# Reshaping a nanobody against a ChsH2 OB-fold domain

The surface this nanobody covers spans several strands, a loop and the helical tail of its target, a ChsH2 C-terminal OB-fold domain-containing protein from Streptomyces. All structures and binding outcomes here come from computation, and none has been measured.

Target sequence: MGPRGTVTTYCIVNIKAKNLDIEVPYVYAHIALDGADLALHGRIGGIPYDQVRMGLRVEPVWTDGGRHPDHYRPTGEPDADYETYKELL

Starting nanobody: QVQLVETGGGLVQAGGSLRLSCAASGNIFSLNLMGWFRQAPGKQRELVAAINSNRNAPYADSVKGRFTISRDNTKGSVYLQMNSLKPEDTAVYYCAASEGFSLRSEDSYWGRGTQVTVSS

A model of the two together, with the target as the first chain:
């Protein structure tokens, strides 16, 4: 299981790219990873797009042996406090 | 290009209220994250509140429950309603906006700031 992370901010993508096999709308998020002073971008799945929020706790989902997680999904933890991710905003 | 102009600052008694407005012009529909920073004399600038295009809005603990950020995506405006003001809220307040995910990036837009002074 890869490191968990925190959604610091996100946007809703409503335009389907012709080379991307992902249904719209989908959520594209900035994710601060636990234990590292790094953040990355990823898709949020496993939650209705209108329930994604800043501070959402997430974990990676791996498929197809890719070099990156396929997406991130909620862990069920309480949302992170603003003070823990504010410096990344 | 986006330009930001803050209004609504001034002098107010402790316990009072002010409403800051930030008008964005230019390519306003590309904006994702907007927010308010403040900087008091001798202190580092701090992010007070942020709001994304879906109106999700986190707040600094020091203002939670007293300040409310809101946004009008069609006008490109962001607002900060400041209630129950305290002398420690005295600062220059800056509007900031980003097309991306961080207000602190070199590509972010900033207003010139508006002074808020809270007297006891």
């Amino acid at each position: 299981m890869g490191p968990r992370g925190t959604v610091t901010t996100y946007c809703i993508v409503n335009i389907k790219a012709k080379n991307l096999d992902i249904e719209v709308p989908y959520v594209y998020a900035h994710i601060a990873l636990d234990g590292a002073d790094l953040a990355l971008h990823g898709r949020i799945g496993g939650i209705p797009y209108d329930q994604v929020r800043m501070g959402l706790r997430v974990e990676p989902v791996w498929t197809d042996g890719g070099r990156h997680p396929d997406h991130y999904r909620p862990t069920g933890e309480p949302d992170a406090d603003y003070e823990t991710y504010k410096e990344l905003l | 290009q986006v330009q930001l102009v803050e209004t609504g600052g001034g002098l107010v008694q402790a316990g009072g209220s002010l409403r800051l407005s930030c008008a964005a012009s230019g390519n306003i529909f590309s904006l994702n994250l907007m927010g308010w920073f403040r900087q008091a004399p001798g202190k580092q600038r701090e992010l007070v509140a942020a709001i994304n295009s879906n109106r999700n809005a986190p707040y600094a603990d020091s203002v939670k429950g007293r300040f409310t950020i809101s946004r009008d995506n069609t006008k490109g405006s962001v607002y900060l309603q400041m209630n129950s003001l305290k002398p420690e809220d005295t600062a220059v307040y800056y509007c900031a906006a980003s097309e991306g995910f961080s207000l602190r990036s070199e590509d972010s837009y900033w207003g010139r700031g508006t002074q808020v002074t809270v007297s006891s």

Residues are numbered sequentially along each chain, not by an antibody scheme. Each mutant is made from, and compared with, the parent sequence, meaning the best design so far.

## N56V

Problem: The binder's N56, in CDR2, rests against target Y10, R53 and M54 and hydrogen-bonds to the M54 backbone. Does N56V strengthen binding?

Solution: No, predicted binding gets weaker, and the mutant cannot be placed reliably on the target. Valine's side chain cannot hydrogen-bond, which may explain the loss.

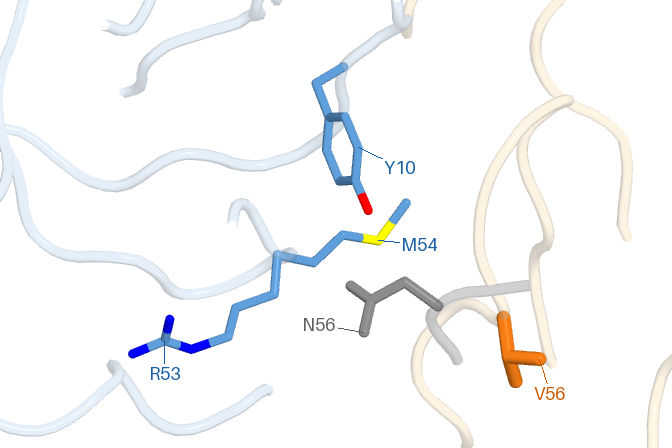
N56V, with the old side chain in gray, the new one in orange and target Y10, R53 and M54 in blue. Dashes in these pictures mark polar contacts in a single prediction; the description keeps to bonds found in a majority of the models.

## N54W/N56K

Problem: Near N56 in CDR2, N54 lies against target Y10 and I12. Does N54W/N56K improve recognition?

Solution: No, predicted recognition worsens greatly, and the binding geometry is uncertain. Two larger side chains may crowd the area around target Y10, though neither can be blamed alone.

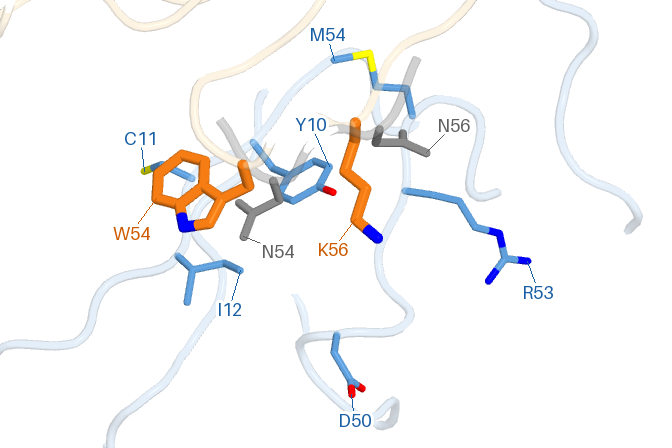
N54W/N56K beside target Y10, I12, R53 and M54.

## E99S/E106P/D107G

Problem: The acidic CDR3 residues E99, E106 and D107 make no lasting contact with the target. If the binder carried E99S/E106P/D107G, would binding get stronger?

Solution: No, it is expected to stay about the same, so the parent sequence stands. The replacements also stay clear of the target, which probably explains the tolerance, although binder R104 stops packing against target L89.

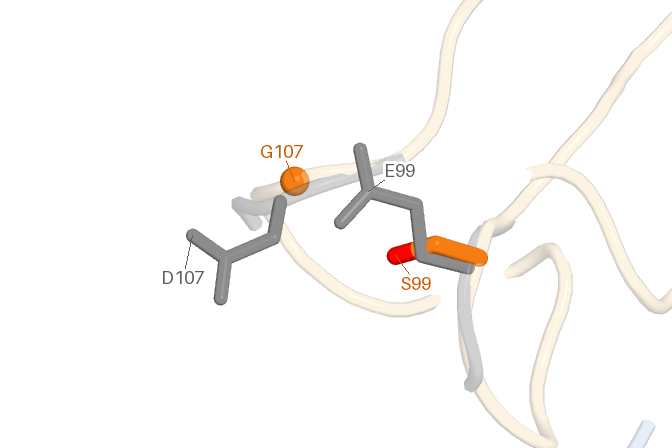
E99S and D107G, with no target residue near enough to draw.

## A50P

Problem: A50, in CDR2, only grazes target L89. Does A50P represent an improvement in binding?

Solution: Yes, a predicted improvement, and this mutant becomes the parent sequence. Proline nestles against target Y82 and L89, and its nonpolar ring probably fills space that alanine leaves open. Binder L33 also reaches target T9, while binder R104 loses its packing against target L89.

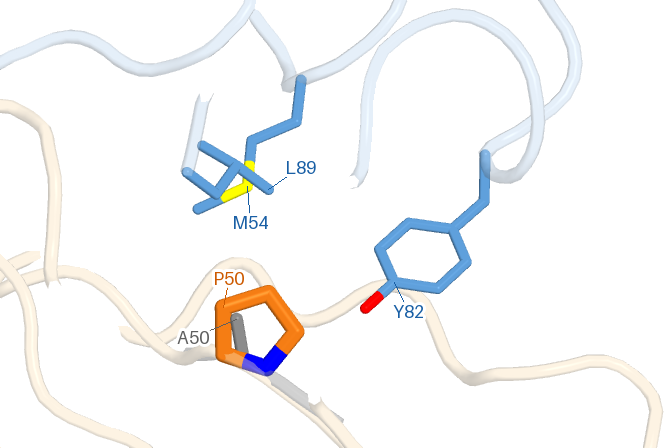
A50P among target M54, Y82 and L89.

## L31I/P50A

Problem: L31, in CDR1, has no steady partner, while binder P50 meets target Y82 and L89. True or false: L31I/P50A would cost some binding.

Solution: True, modelled binding is lost, despite new contacts from CDR3 to target E87 and L89. I31 stays off the target and A50 only brushes L89. Undoing the proline swap is the likeliest cause.

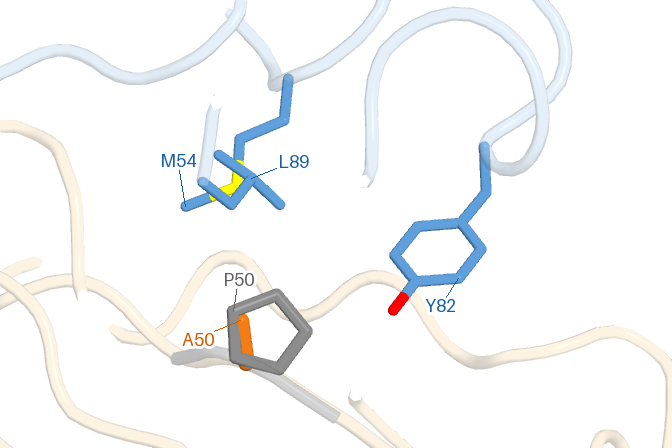
P50A beside target M54, Y82 and L89.

## R104S

Problem: R104, in CDR3, forms a salt bridge with target E87 and hydrogen-bonds to the backbone of K86 and L89. Does R104S strengthen binding?

Solution: No, computed binding gets much weaker, and no dependable pose emerges. Serine presumably lacks the reach and positive charge to hold the acidic end of this helix.

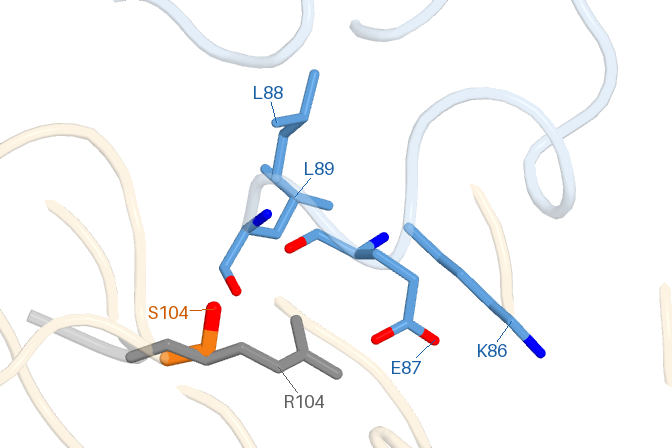
R104S laid onto the parent's pose, with target K86, E87, L88 and L89.

## L33V/N54L

Problem: L33, in CDR1, touches target T9 and L89, and binder N54 touches target Y10 and I12. Does L33V/N54L confer better recognition?

Solution: No, predicted recognition worsens sharply, leaving the pose unresolved. Valine may be too short, or leucine too nonpolar for its site, but the effects cannot be separated.

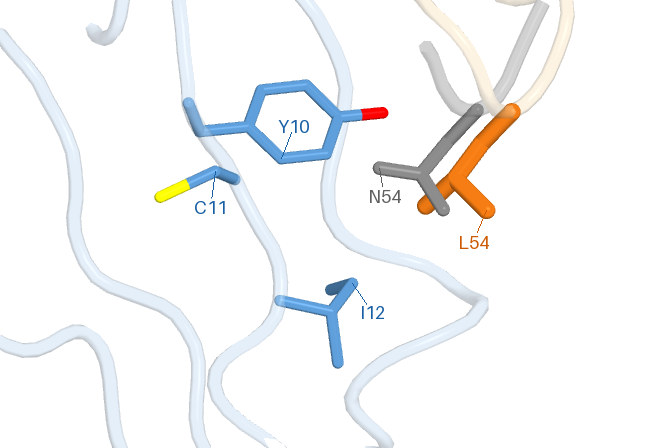
N54L next to target Y10, C11 and I12.

## L103V

Problem: L103, in CDR3, makes only glancing contact with target L89. With L103V, would binding get stronger?

Solution: No, it is predicted to weaken greatly, with no reliable placement. So light a contact does not explain this. Valine branches close to the backbone and might disturb the loop that presents R104.

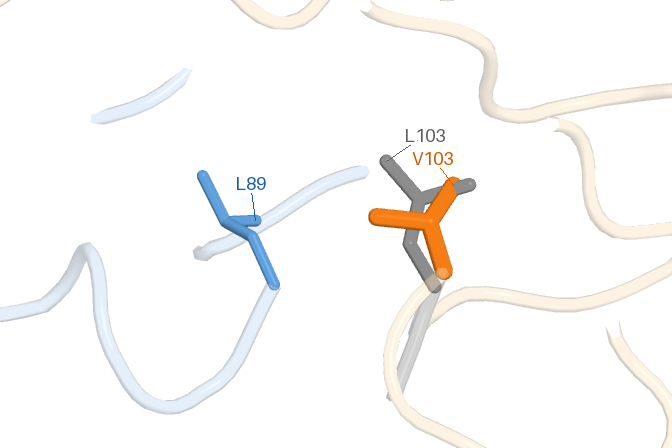
L103V near target L89.

## P50E/N54G/F101L

Problem: Binder P50 meets target Y82 and L89, and binder N54 meets target Y10 and I12. F101, in CDR3, lies across target strand residues T9, Y10, C11, Y28, H30 and H41. Is P50E/N54G/F101L an improvement?

Solution: No, it is a large predicted regression, and its contacts are uncertain. A charge in a nonpolar spot, a deleted side chain and a lost aromatic ring could each contribute.

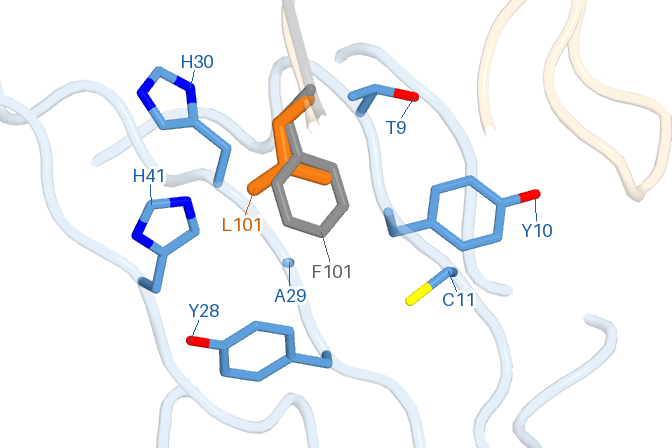
F101L laid onto the parent's pose, with target Y10, Y28, H30 and H41.

## P58V/E99L

Problem: P58, in CDR2, sits against target M54 and Y82, while binder E99 has no lasting contact. True or false: P58V/E99L would cost some binding.

Solution: False; predicted binding gains greatly, and both swaps enter the parent sequence. V58 keeps proline's partners, L99 stays off the target, and binder N54 gains a hydrogen bond to target Y10. Valine may let CDR2 settle better, but either swap could be responsible.

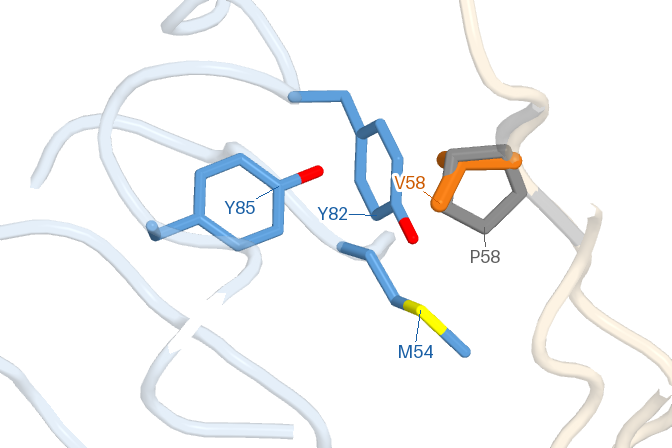
P58V beside target M54, Y82 and Y85.

## N32I/R104L

Problem: N32, in CDR1, skims target Y10 and C11, while binder R104 holds target K86, E87 and L89. Does N32I/R104L strengthen binding?

Solution: No, modelled binding gets far weaker. I32 skims the same residues. L104 still touches target E87 and L89, but the salt bridge and the hydrogen bond to K86 disappear, and binder L33 leaves target L89. Given R104S, losing arginine probably matters most.

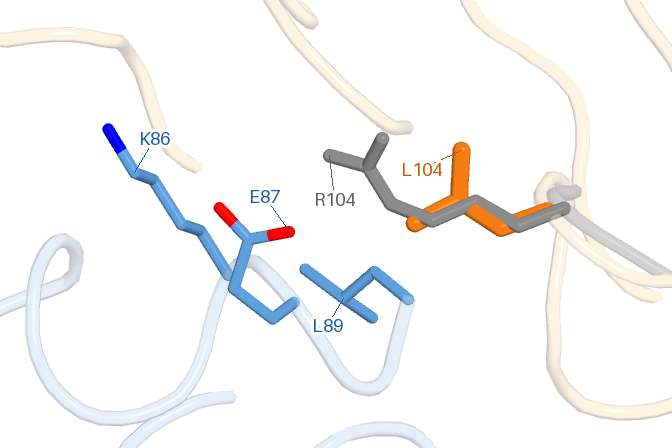
R104L with target K86, E87 and L89.

## L103I

Problem: Binder L103 still only grazes target L89. Does L103I improve recognition?

Solution: No, computed recognition worsens. Isoleucine makes the same faint contact, so the interface offers no explanation. Like valine, it branches near the backbone, which may suit this loop poorly.

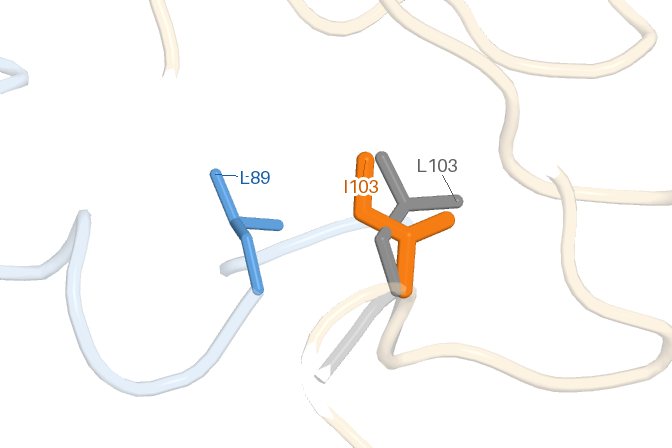
L103I near target L89.

## P50D/N52E/Y59G

Problem: In CDR2, N52 hydrogen-bonds to target T9 and the Y10 backbone and touches M54. Binder P50 meets target Y82 and L89, and binder Y59 brushes that same tyrosine. Would P50D/N52E/Y59G make binding stronger?

Solution: No, it is expected to weaken severely, and no trustworthy pose results. Burying two acidic groups is plausibly costly, and glycine may loosen the backbone.

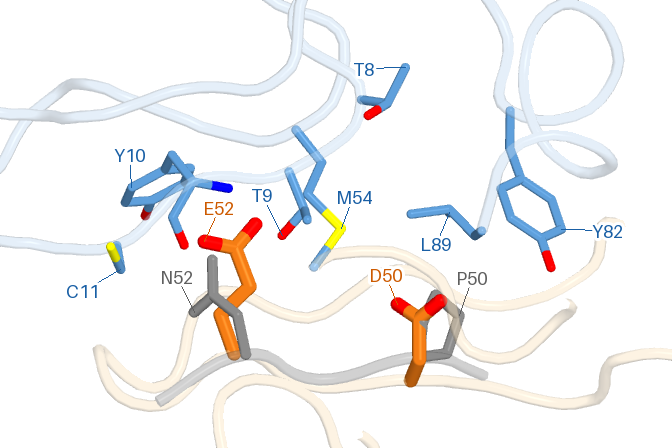
P50D and N52E laid onto the parent's pose, with target T9, Y10, M54, Y82 and L89.

## P50A/N56S/V58P

Problem: Binder P50 and V58 share target Y82 and also touch L89 and M54, respectively. Binder N56 bonds to the target's M54 backbone. Does P50A/N56S/V58P represent an improvement?

Solution: No, a large regression is predicted. S56 keeps the hydrogen bond and P58 keeps valine's partners, but A50 makes only faint contact and binder N52 loses its bond to target T9. Reversing two earlier swaps probably contributes, while serine's share is unknown.

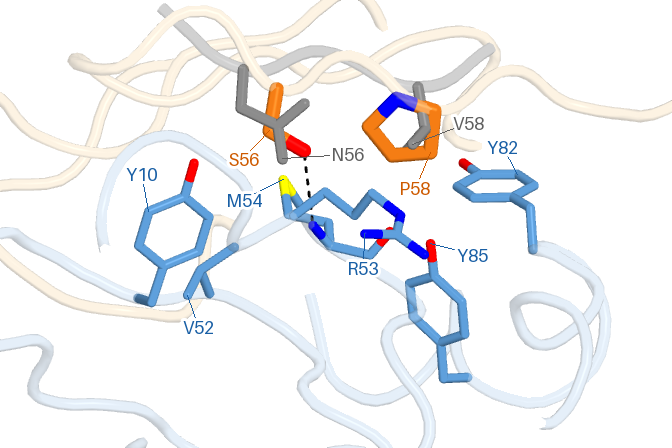
N56S and V58P with target Y10, R53, M54 and Y82.

## V58L/Y59L/F101L

Problem: Binder V58 contacts target M54 and Y82, binder Y59 brushes the latter, and F101 covers the target's strands. True or false: V58L/Y59L/F101L would cost some binding.

Solution: True, predicted binding falls. L58 additionally reaches target Y85, L59 remains marginal, and L101 trades target H41 for A29. Leucine may fit this aromatic-rich patch less well than a flat ring does, though no swap is isolated here.

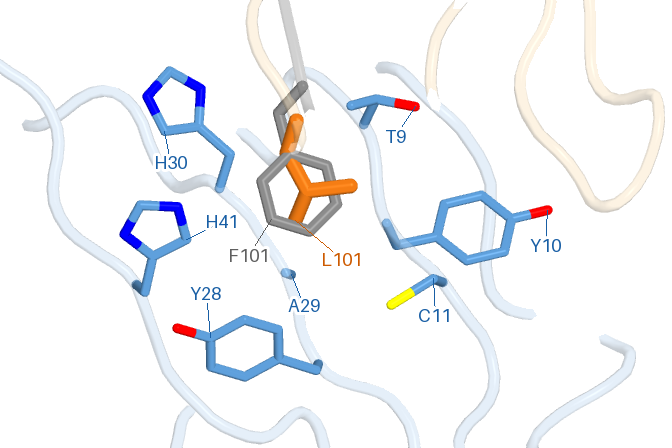
F101L among target Y10, Y28, A29, H30 and H41.

## N54S/V58T/F101G

Problem: Binder N54 hydrogen-bonds to target Y10, binder V58 meets target M54 and Y82, and F101 spans the target's strands. Does N54S/V58T/F101G strengthen binding?

Solution: No, computed binding gets much weaker, with the pose in doubt. Removing the phenylalanine side chain probably leaves a large gap, and the other swaps may add to the loss.

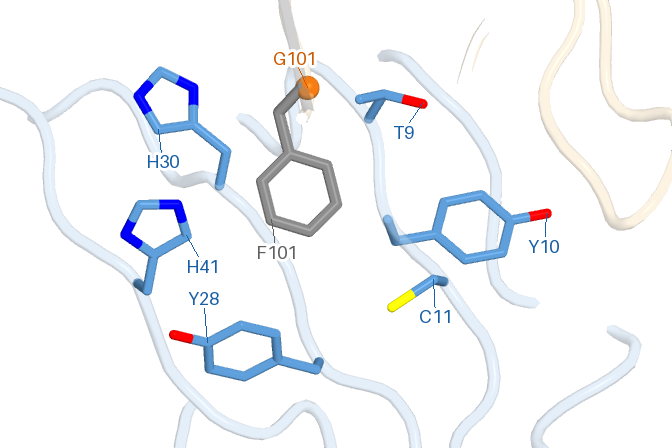
F101G laid onto the parent's pose, with target Y10, Y28, H30 and H41.

## Y59F/E106P/S108A

Problem: Binder Y59 lightly touches target Y82, while E106 and S108 in CDR3 have no steady partners. Does Y59F/E106P/S108A confer improved recognition?

Solution: Yes, predicted recognition improves, and all three swaps join the parent sequence. None gains a contact, though framework A60 takes over from framework L47 in packing against target Y82. The contacts do not explain the gain, which might reflect loop shape.

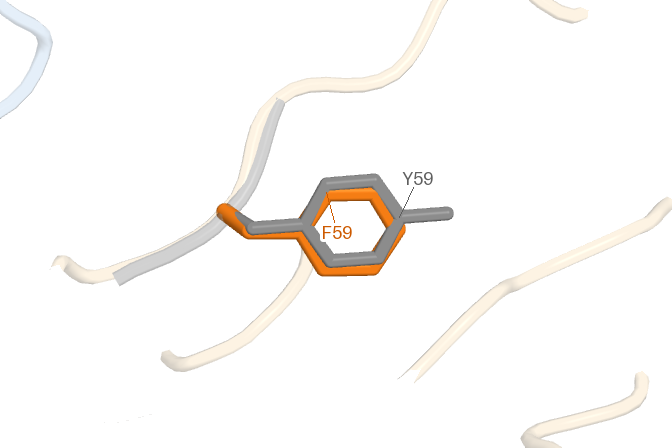
Y59F, with no target residue close enough to show.

## N56L

Problem: Binder N56 lies against target Y10 and R53 and hydrogen-bonds to the M54 backbone. If the binder carried N56L, would binding get stronger?

Solution: No, it is predicted to weaken greatly. Leucine still touches target Y10 and R53 but loses the hydrogen bond, and binder N52 loses its own to the target's Y10 backbone. As with valine, nonpolar contact seems a poor substitute.

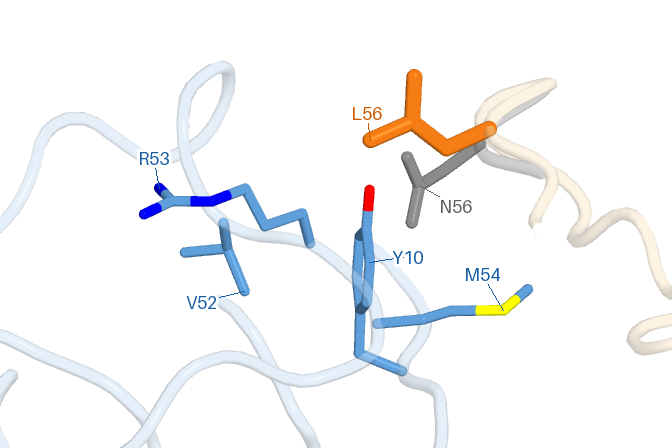
N56L beside target Y10, V52, R53 and M54.

## The resulting design

The best design carries A50P/P58V/Y59F/E99L/E106P/S108A. It is predicted to bind far better than the starting nanobody, and its interface is modelled with confidence.

Final sequence: QVQLVETGGGLVQAGGSLRLSCAASGNIFSLNLMGWFRQAPGKQRELVAPINSNRNAVFADSVKGRFTISRDNTKGSVYLQMNSLKPEDTAVYYCAASLGFSLRSPDAYWGRGTQVTVSS

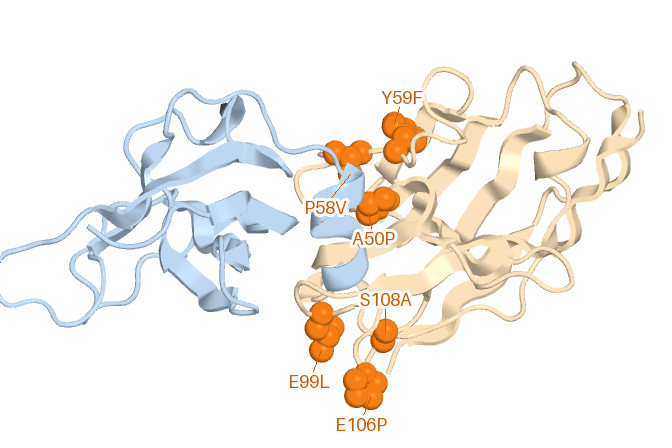
The final complex, with the target in pale blue, the binder in pale orange and the changed side chains as orange spheres.

## What this target wants from a binder

The predictions favor two anchors in CDR3: aromatic F101 on the target's strands, and long, positive R104 at target E87 and the neighboring backbone. The case for arginine is firmer, because F101 changes only alongside other residues.

In CDR2, they favor compact polar side chains, N52, N54 and N56, hydrogen-bonding around target T9, Y10 and M54. Nonpolar P50 and V58, with L33 from CDR1, cover target M54, Y82 and L89. The binder's F59, L99, P106 and A108 accompany predicted gains, but their separate worth is unknown.

The predictions argue against valine or leucine at binder position 56, valine or isoleucine at 103, and losing the arginine at 104. Mutants that put alanine or an acid at 50, or replace N54, also fare poorly, though each carries other swaps too.